# Design review: a nanobody against a Xanthomonadales acyl carrier protein

The target is an acyl carrier protein from Xanthomonadales, possibly a single domain of the full protein.

Target sequence: MIALQKAKKILSGSLFIPVEMIGDDASLQSIKELDSISFATIATELEDLLGKSIDPVDLISLHTVRDLAELIDRYQ

Starting nanobody (VHH): QVQLQESGGGLVQPGGSLRLSCAASGSISSIDLLGWYRQAPGKQREQVATILPFGMLLYADSVKGRFTISRDNAKNTVYLQMNSLKPEDTAVYYCNAATADPSKTITESWGQGTQVTVSS

In silico complex, binder last:
């Protein structure tokens, strides 16, 4: 799934963790590196990838890595 | 559910300042997102400033450096401090709250809006 690979790349770059450490269905809340700064970096990287602004409401539904991939698919 | 009431709008000259307030009441303990959108005549509603999980603040590019969103948890109120106002900031400003429940269902609440008019 190309969107899942893109999601993991964003998380890896934003959280400074290896892509291979990121499970397809991993809980975002279980990632210790996730805080207000890294969440902002993820949002910025998403907007750069998609070439458009993201409705903030879509960000509050992100619970897993797969949810992030599905968001990418919806915006493309 | 969640009720939102905006206040603080009005007429101001370019370069001026206004502070918008949004008081939240009802089922407020589960709110995941609080923020401001605006809609100018003939345009689509756009995001202005939002408080997100982890305390993240998100601003539209057009307002960065001029607008500041803040929250008073004791009063359940969110504020939008608008400085260096421009005619293009003229719009109805809407307060927005959203909740993501465990089933990932998103419930949004909107205020009735407060008019901000910036003209010389």
């Amino acid at each position: 799934m190309i969107a899942l690979q893109k999601a993991k790349k964003i998380l890896s770059g934003s959280l400074f963790i290896p892509v291979e450490m990121i499970g397809d269905d991993a809980s975002l809340q279980s990632i210790k590196e996730l805080d207000s700064i890294s969440f902002a970096t993820i949002a910025t990287e998403l907007e750069d990838l998609l070439g458009k602004s993201i409705d903030p409401v879509d960000l509050i539904s992100l619970h897993t890595v797969r949810d992030l991939a599905e968001l990418i698919d919806r915006y493309q | 559910q969640v009720q939102l009431q905006e206040s603080g709008g009005g007429l101001v000259q370019p370069g001026g300042s206004l502070r918008l307030s949004c008081a939240a009441s009802g089922s407020i303990s589960s709110i995941d997102l609080l923020g401001w959108y605006r809609q100018a005549p003939g345009k689509q509603r756009e995001q202005v400033a939002t408080i997100l999980p982890f305390g993240m603040l998100l601003y539209a590019d057009s307002v960065k450096g001029r607008f500041t969103i803040s929250r008073d948890n004791a009063k359940n109120t969110v504020y939008l401090q608008m400085n260096s106002l421009k005619p293009e900031d003229t719009a109805v400003y809407y307060c927005n709250a959203a909740t993501a429940d465990p089933s990932k269902t998103i419930t949004e609440s909107w205020g009735q809006g407060t008019q901000v008019t910036v003209s010389s």

The site spans two helical stretches of the target, from S36 to E47 and from P56 to S61, with the loop residues L34, D35, D55 and H63 at their edges. Numbering runs sequentially along each chain and follows no antibody scheme.

All structures and outcomes here are computed predictions, and none has been tested in the laboratory. Each round mutates the template, meaning the best design so far, and is compared with it.

## The starting contacts across the CDRs

Round 1 combines F to W at position 54 with E to F at position 108, and ranks worse. In the template, F54 of CDR2 lies against target L34, D35, S36 and F39, while E108 of CDR3 meets target V57. The variant cannot be placed reliably. Either larger ring might crowd its surroundings, but their effects cannot be separated.

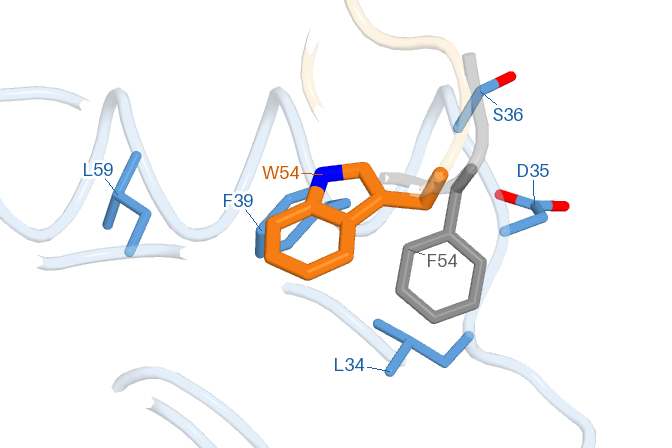
F to W at position 54, overlaid on the template's pose, with the old side chain in gray, the new one in orange and target L34, D35, S36, F39 and L59 in blue. In every panel, a dashed line is a polar contact in that particular model; some don't hold up in repeat predictions, and the text doesn't count them.

Round 2, T to S at position 50, leaves the ranking essentially unchanged. Both side chains rest against target P56, so threonine's methyl group seems dispensable here. The template keeps T50.

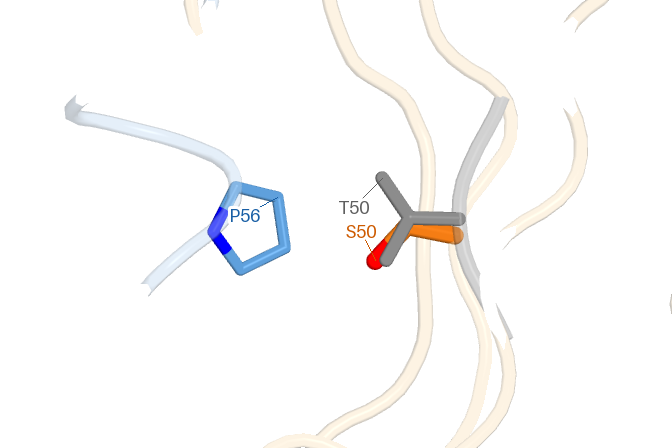
T to S at position 50, beside target P56.

In round 3, D to V at position 32 is predicted to destabilize the complex. D32 of CDR1 contacts target I60, and valine might seem a natural partner for isoleucine, yet no dependable pose emerges. The contact does not explain this; aspartate may help shape the loop.

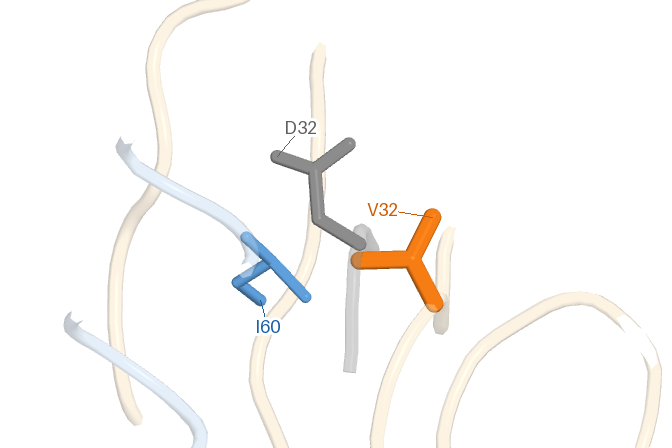
D to V at position 32, beside target I60.

Round 4 pairs A to Y at position 98 with E to D at position 108, and the predicted effect is negative. Binder A98 only grazes target I60, and binder E108 reaches target V57. The variant's placement is uncertain. Tyrosine may not fit, or aspartate may fall short.

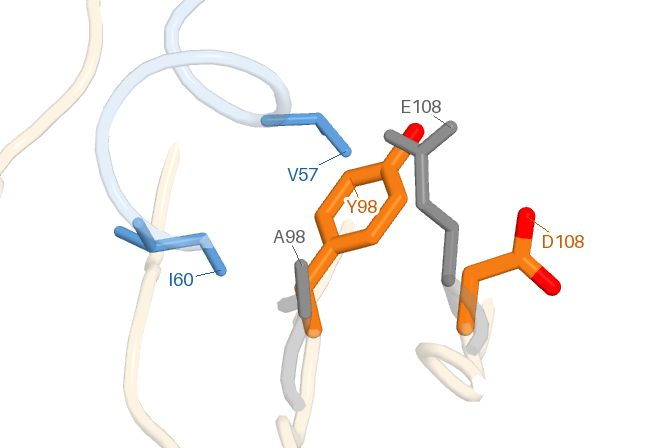
A to Y at position 98 and E to D at position 108, with target V57 and I60.

## CDR3 and the edge around target H63

Round 5 makes G to D at position 55 and K to S at position 104, with no appreciable predicted effect. Binder position 55 loses its faint contact with target S36. Binder K104 lies against target H63 and forms a salt bridge with target D67, whereas serine hydrogen-bonds to H63 and the backbone of target S61. The backbone of binder D101 also bonds to H63. These bonds may offset the lost salt bridge, and the template stands.

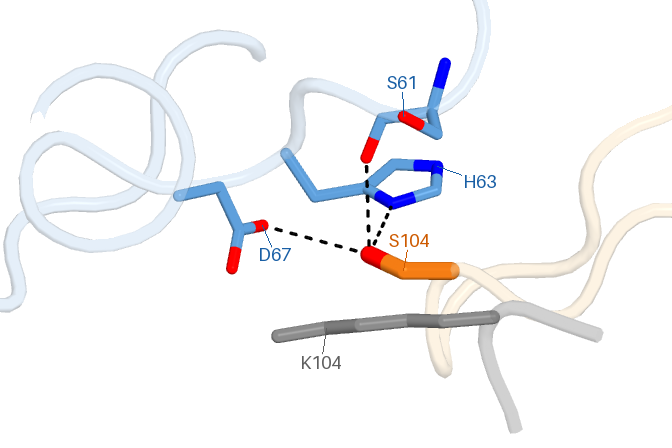
K to S at position 104, with target S61, H63 and D67.

Round 6 brings G to S at position 55 and A to E at position 100, and is predicted to stabilize the complex. Binder S55 skims target S36 just as glycine does. At position 100, alanine's contact with target I60 gives way to a glutamate that lies along target S61 and H63 and hydrogen-bonds to the histidine. Binder K104 no longer rests on target D67, nor binder I106 on S61. Glutamate's reach is a plausible source of the gain, though the mutations are not tested apart. Both enter the template.

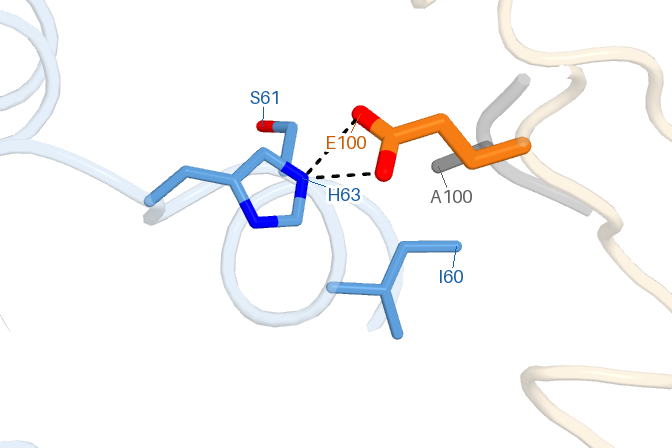
A to E at position 100, with target I60, S61 and H63.

## Around target P56, V57 and I60

In round 7, L to I at position 52 ranks worse. Leucine sits against target P56, while isoleucine meets target F39, L59 and I60 instead, and binder P53 loses F39. Branching closer to the backbone may shift CDR2 in a way the new contacts do not repay.

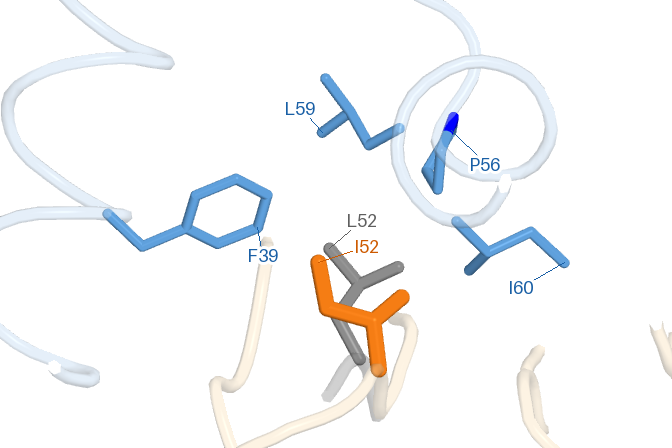
L to I at position 52, with target F39, P56, L59 and I60.

Round 8, I to E at position 106, has a strongly negative predicted effect. Binder I106 covers target V57 and I60, and the variant has no trustworthy pose. Placing a charge against these nonpolar side chains is probably costly.

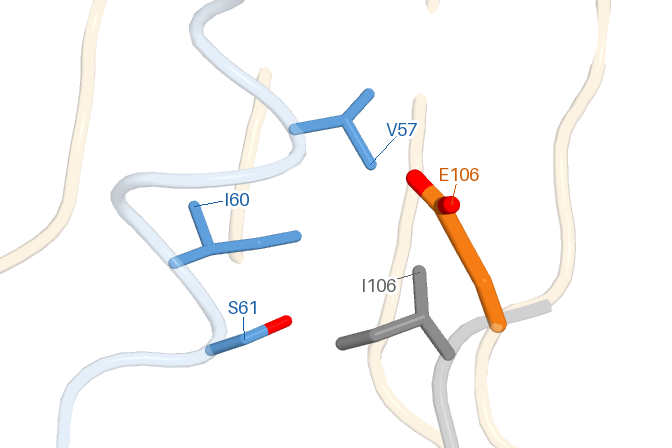
I to E at position 106, with target V57, I60 and S61.

With L to F at position 33, round 9 ranks far worse. L33 of CDR1 nestles among target P56, V57 and I60, and with phenylalanine the binding arrangement becomes uncertain. Both residues are hydrophobic, so size or shape is the likely problem.

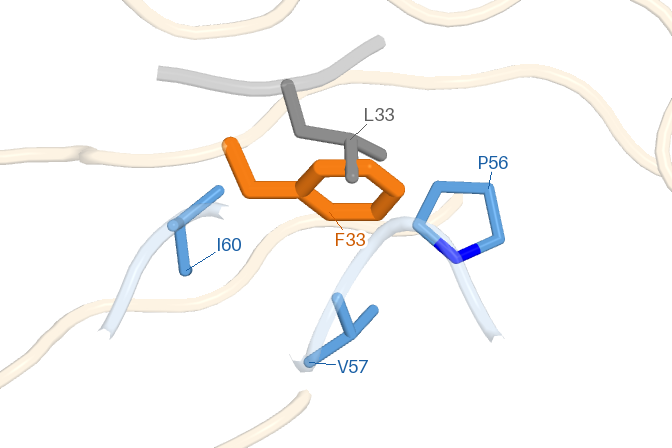
L to F at position 33, with target P56, V57 and I60.

Round 10 introduces A to W at position 98 and E to W at position 100, and is predicted to destabilize the complex greatly. It adds bulk where binder A98 brushes target I60 and removes the glutamate that bonds to target H63. No reliable pose results, and either mutation could be responsible.

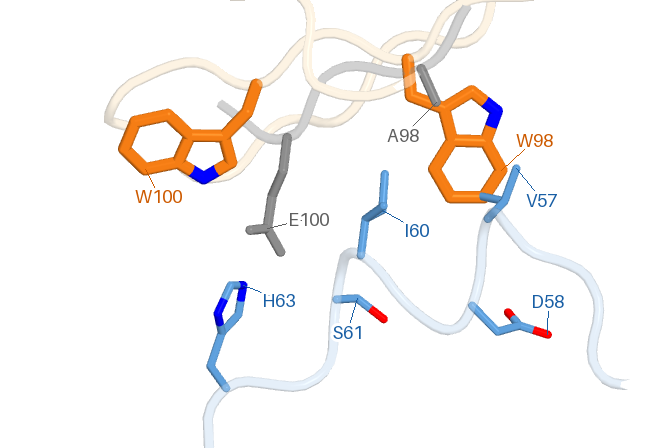
A to W at position 98 and E to W at position 100, overlaid on the template's pose near target V57, D58, I60, S61 and H63.

Round 11 makes E to S at position 100 alone and ranks far worse. Serine still hydrogen-bonds to target H63, and it both touches target I60 and bonds to its backbone. Binder K104 and I106 regain target D67 and S61, respectively, while binder P53 loses target F39. A hydrogen bond to H63 is evidently not enough. Glutamate's length along S61 and H63, or its charge, may be what counts.

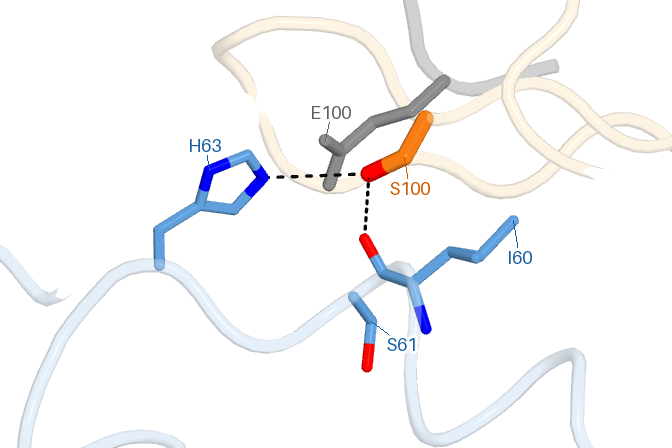
E to S at position 100, with target I60, S61 and H63.

## CDR2 and the surface around target F39

Round 12 returns to T to S at position 50, and the predicted effect is positive. Serine keeps the contact with target P56, and binder L52 now also reaches target L59. Removing the methyl may let CDR2 settle closer, but since the same mutation is neutral in round 2, any such benefit seems to depend on the S55 and E100 background. S50 joins the template.

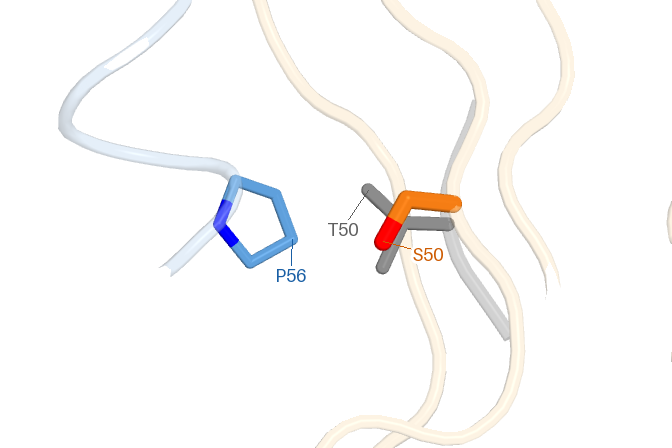
T to S at position 50, next to target P56.

Round 13 couples F to L at position 54 with L to F at position 58, and ranks about level. Binder F54, here against target Q29, L34, D35 and F39, becomes a leucine that only brushes Q29. Binder position 58 expands from target P56 alone to include target F39, A43, E47, I54 and L59. Neighbors rearrange too: binder L52 trades P56 for F39, and binder P53 loses F39 and target I60. Gains and losses may cancel, and neither mutation is kept.

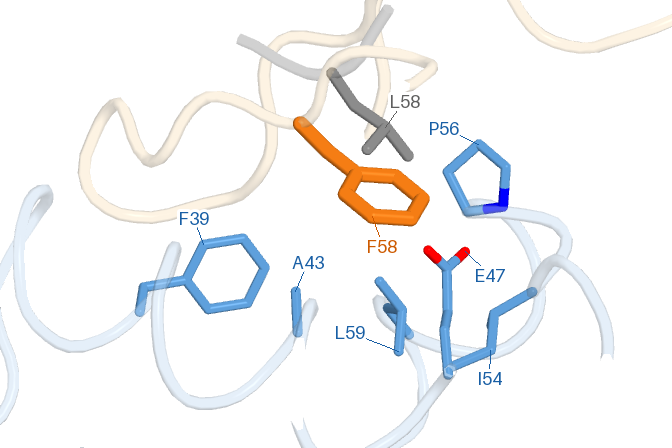
L to F at position 58, with target F39, A43, E47, I54, P56 and L59.

In round 14, M to A at position 56 is predicted to stabilize the complex. Alanine touches the same target residues as methionine: S36, F39 and A40. Binder Y37 gains target P56, binder L52 gains F39 as binder P53 loses it, and binder L58 moves from P56 to target A43. A small side chain may let the loop lie closer to the helix. A56 is carried forward.

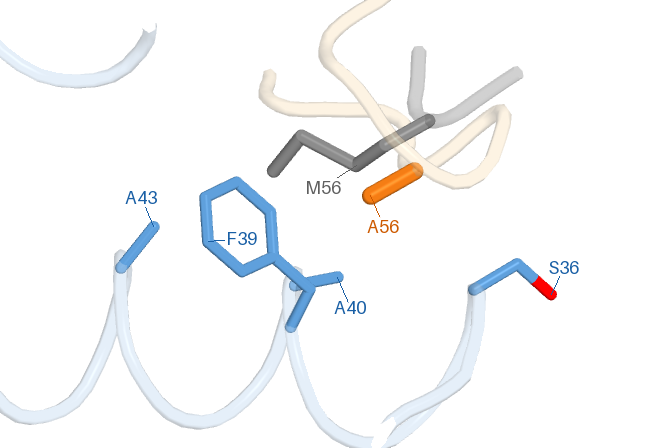
M to A at position 56, with target S36, F39, A40 and A43.

Round 15 makes L to M at position 57 and L to G at position 58, with a strongly negative predicted effect. In the template these leucines graze target A40 and rest on target A43, respectively, but neither replacement holds a consistent contact. Binder L33, Y37 and E100 also lose target I60, P56 and S61, in that order, although binder P53 regains target F39. Glycine's missing side chain and added flexibility may loosen the interface, but methionine could contribute.

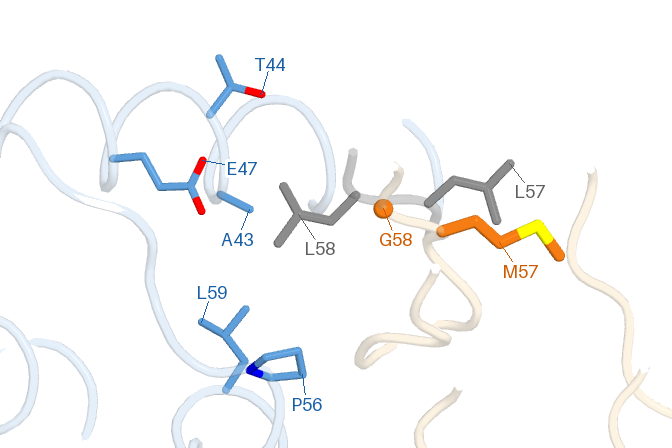
L to M at position 57 and L to G at position 58, with target A43, T44, E47, P56 and L59.

Round 16, A to T at position 56 with I to G at position 106, ranks far worse. The variant has no well-defined placement. Threonine adds a branch where alanine meets target S36, F39 and A40, and glycine strips the cover from target V57 and I60. Either could be damaging.

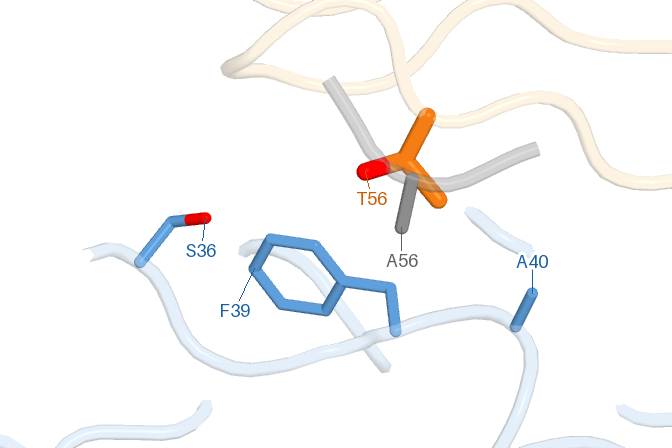
A to T at position 56, with target S36, F39 and A40.

Round 17 restores starting residues, A to M at position 56 and E to A at position 100, and is predicted to destabilize the complex substantially. Methionine touches target F39 and A40 but not S36. Alanine meets target I60 and S61 but loses H63. Binder L52 leaves target F39 and L59, and binder Y37 stops resting on target P56. Binder F54 gains S36 and binder K104 forms its salt bridge with target D67, apparently without compensating. The result agrees with rounds 11 and 14.

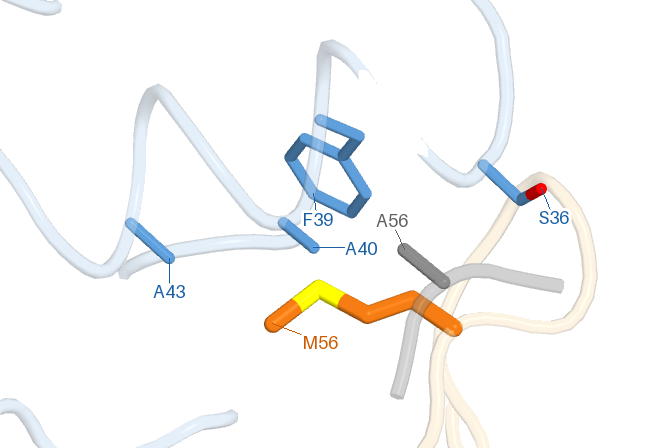
A to M at position 56, with target S36, F39, A40 and A43.

For round 18, P to D at position 53, the predicted effect is large and negative. Proline lies against target I60, whereas aspartate makes only glancing contact with I60 and target F39. Binder L33 also loses I60, and binder A56 loses target A40. The mutation probably both relaxes the loop and puts a charge beside a nonpolar surface.

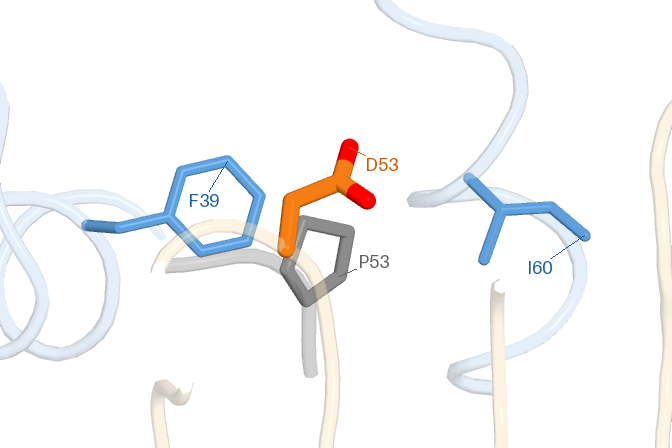
P to D at position 53, with target F39 and I60.

Round 19, S to D at position 55, makes no clear difference to the ranking. Both residues only skim target S36, which suggests a peripheral position. The template keeps S55.

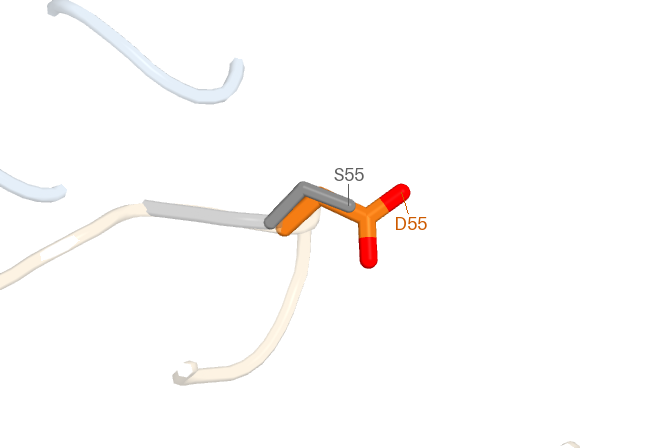
S to D at position 55, with no target residue near enough to be drawn.

## The interface as a whole

The best design is the template from round 14. It carries T to S at position 50, G to S at position 55, M to A at position 56 and A to E at position 100. It ranks far better than the start, and its interface is predicted with confidence.

Final nanobody: QVQLQESGGGLVQPGGSLRLSCAASGSISSIDLLGWYRQAPGKQREQVASILPFSALLYADSVKGRFTISRDNAKNTVYLQMNSLKPEDTAVYYCNAATEDPSKTITESWGQGTQVTVSS

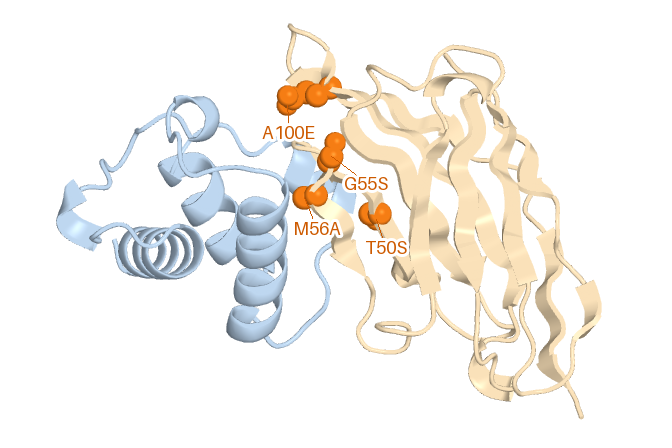
The final complex, with the target in pale blue, the binder in pale orange and side chains that differ from the start as orange spheres.

The predictions favor close-fitting nonpolar side chains over target F39, P56, V57, L59 and I60, supplied by binder L33, L52, P53 and I106. They favor alanine over methionine at binder position 56, against target S36, F39 and A40, and glutamate at position 100, along target S61 and H63. Serine at position 50 helps in the later background, and D32 is preferred to valine.

Binder F54 and L58 supply hydrophobic contacts on the target's F39 helix and its adjoining loop, and binder Y37 hydrogen-bonds to target D55, though no round tests these individually. Binder position 55 appears tolerant, and the salt bridge from K104 appears dispensable.

The predictions argue against negative charge at binder positions 53 and 106, an aromatic ring at 33, isoleucine at 52 and a short side chain at 100. Large aromatics at 98 and glycine at 58 or 106 are also suspect, though they appear only in paired mutations. On this target, extra bulk or extra contacts do not by themselves improve predicted binding.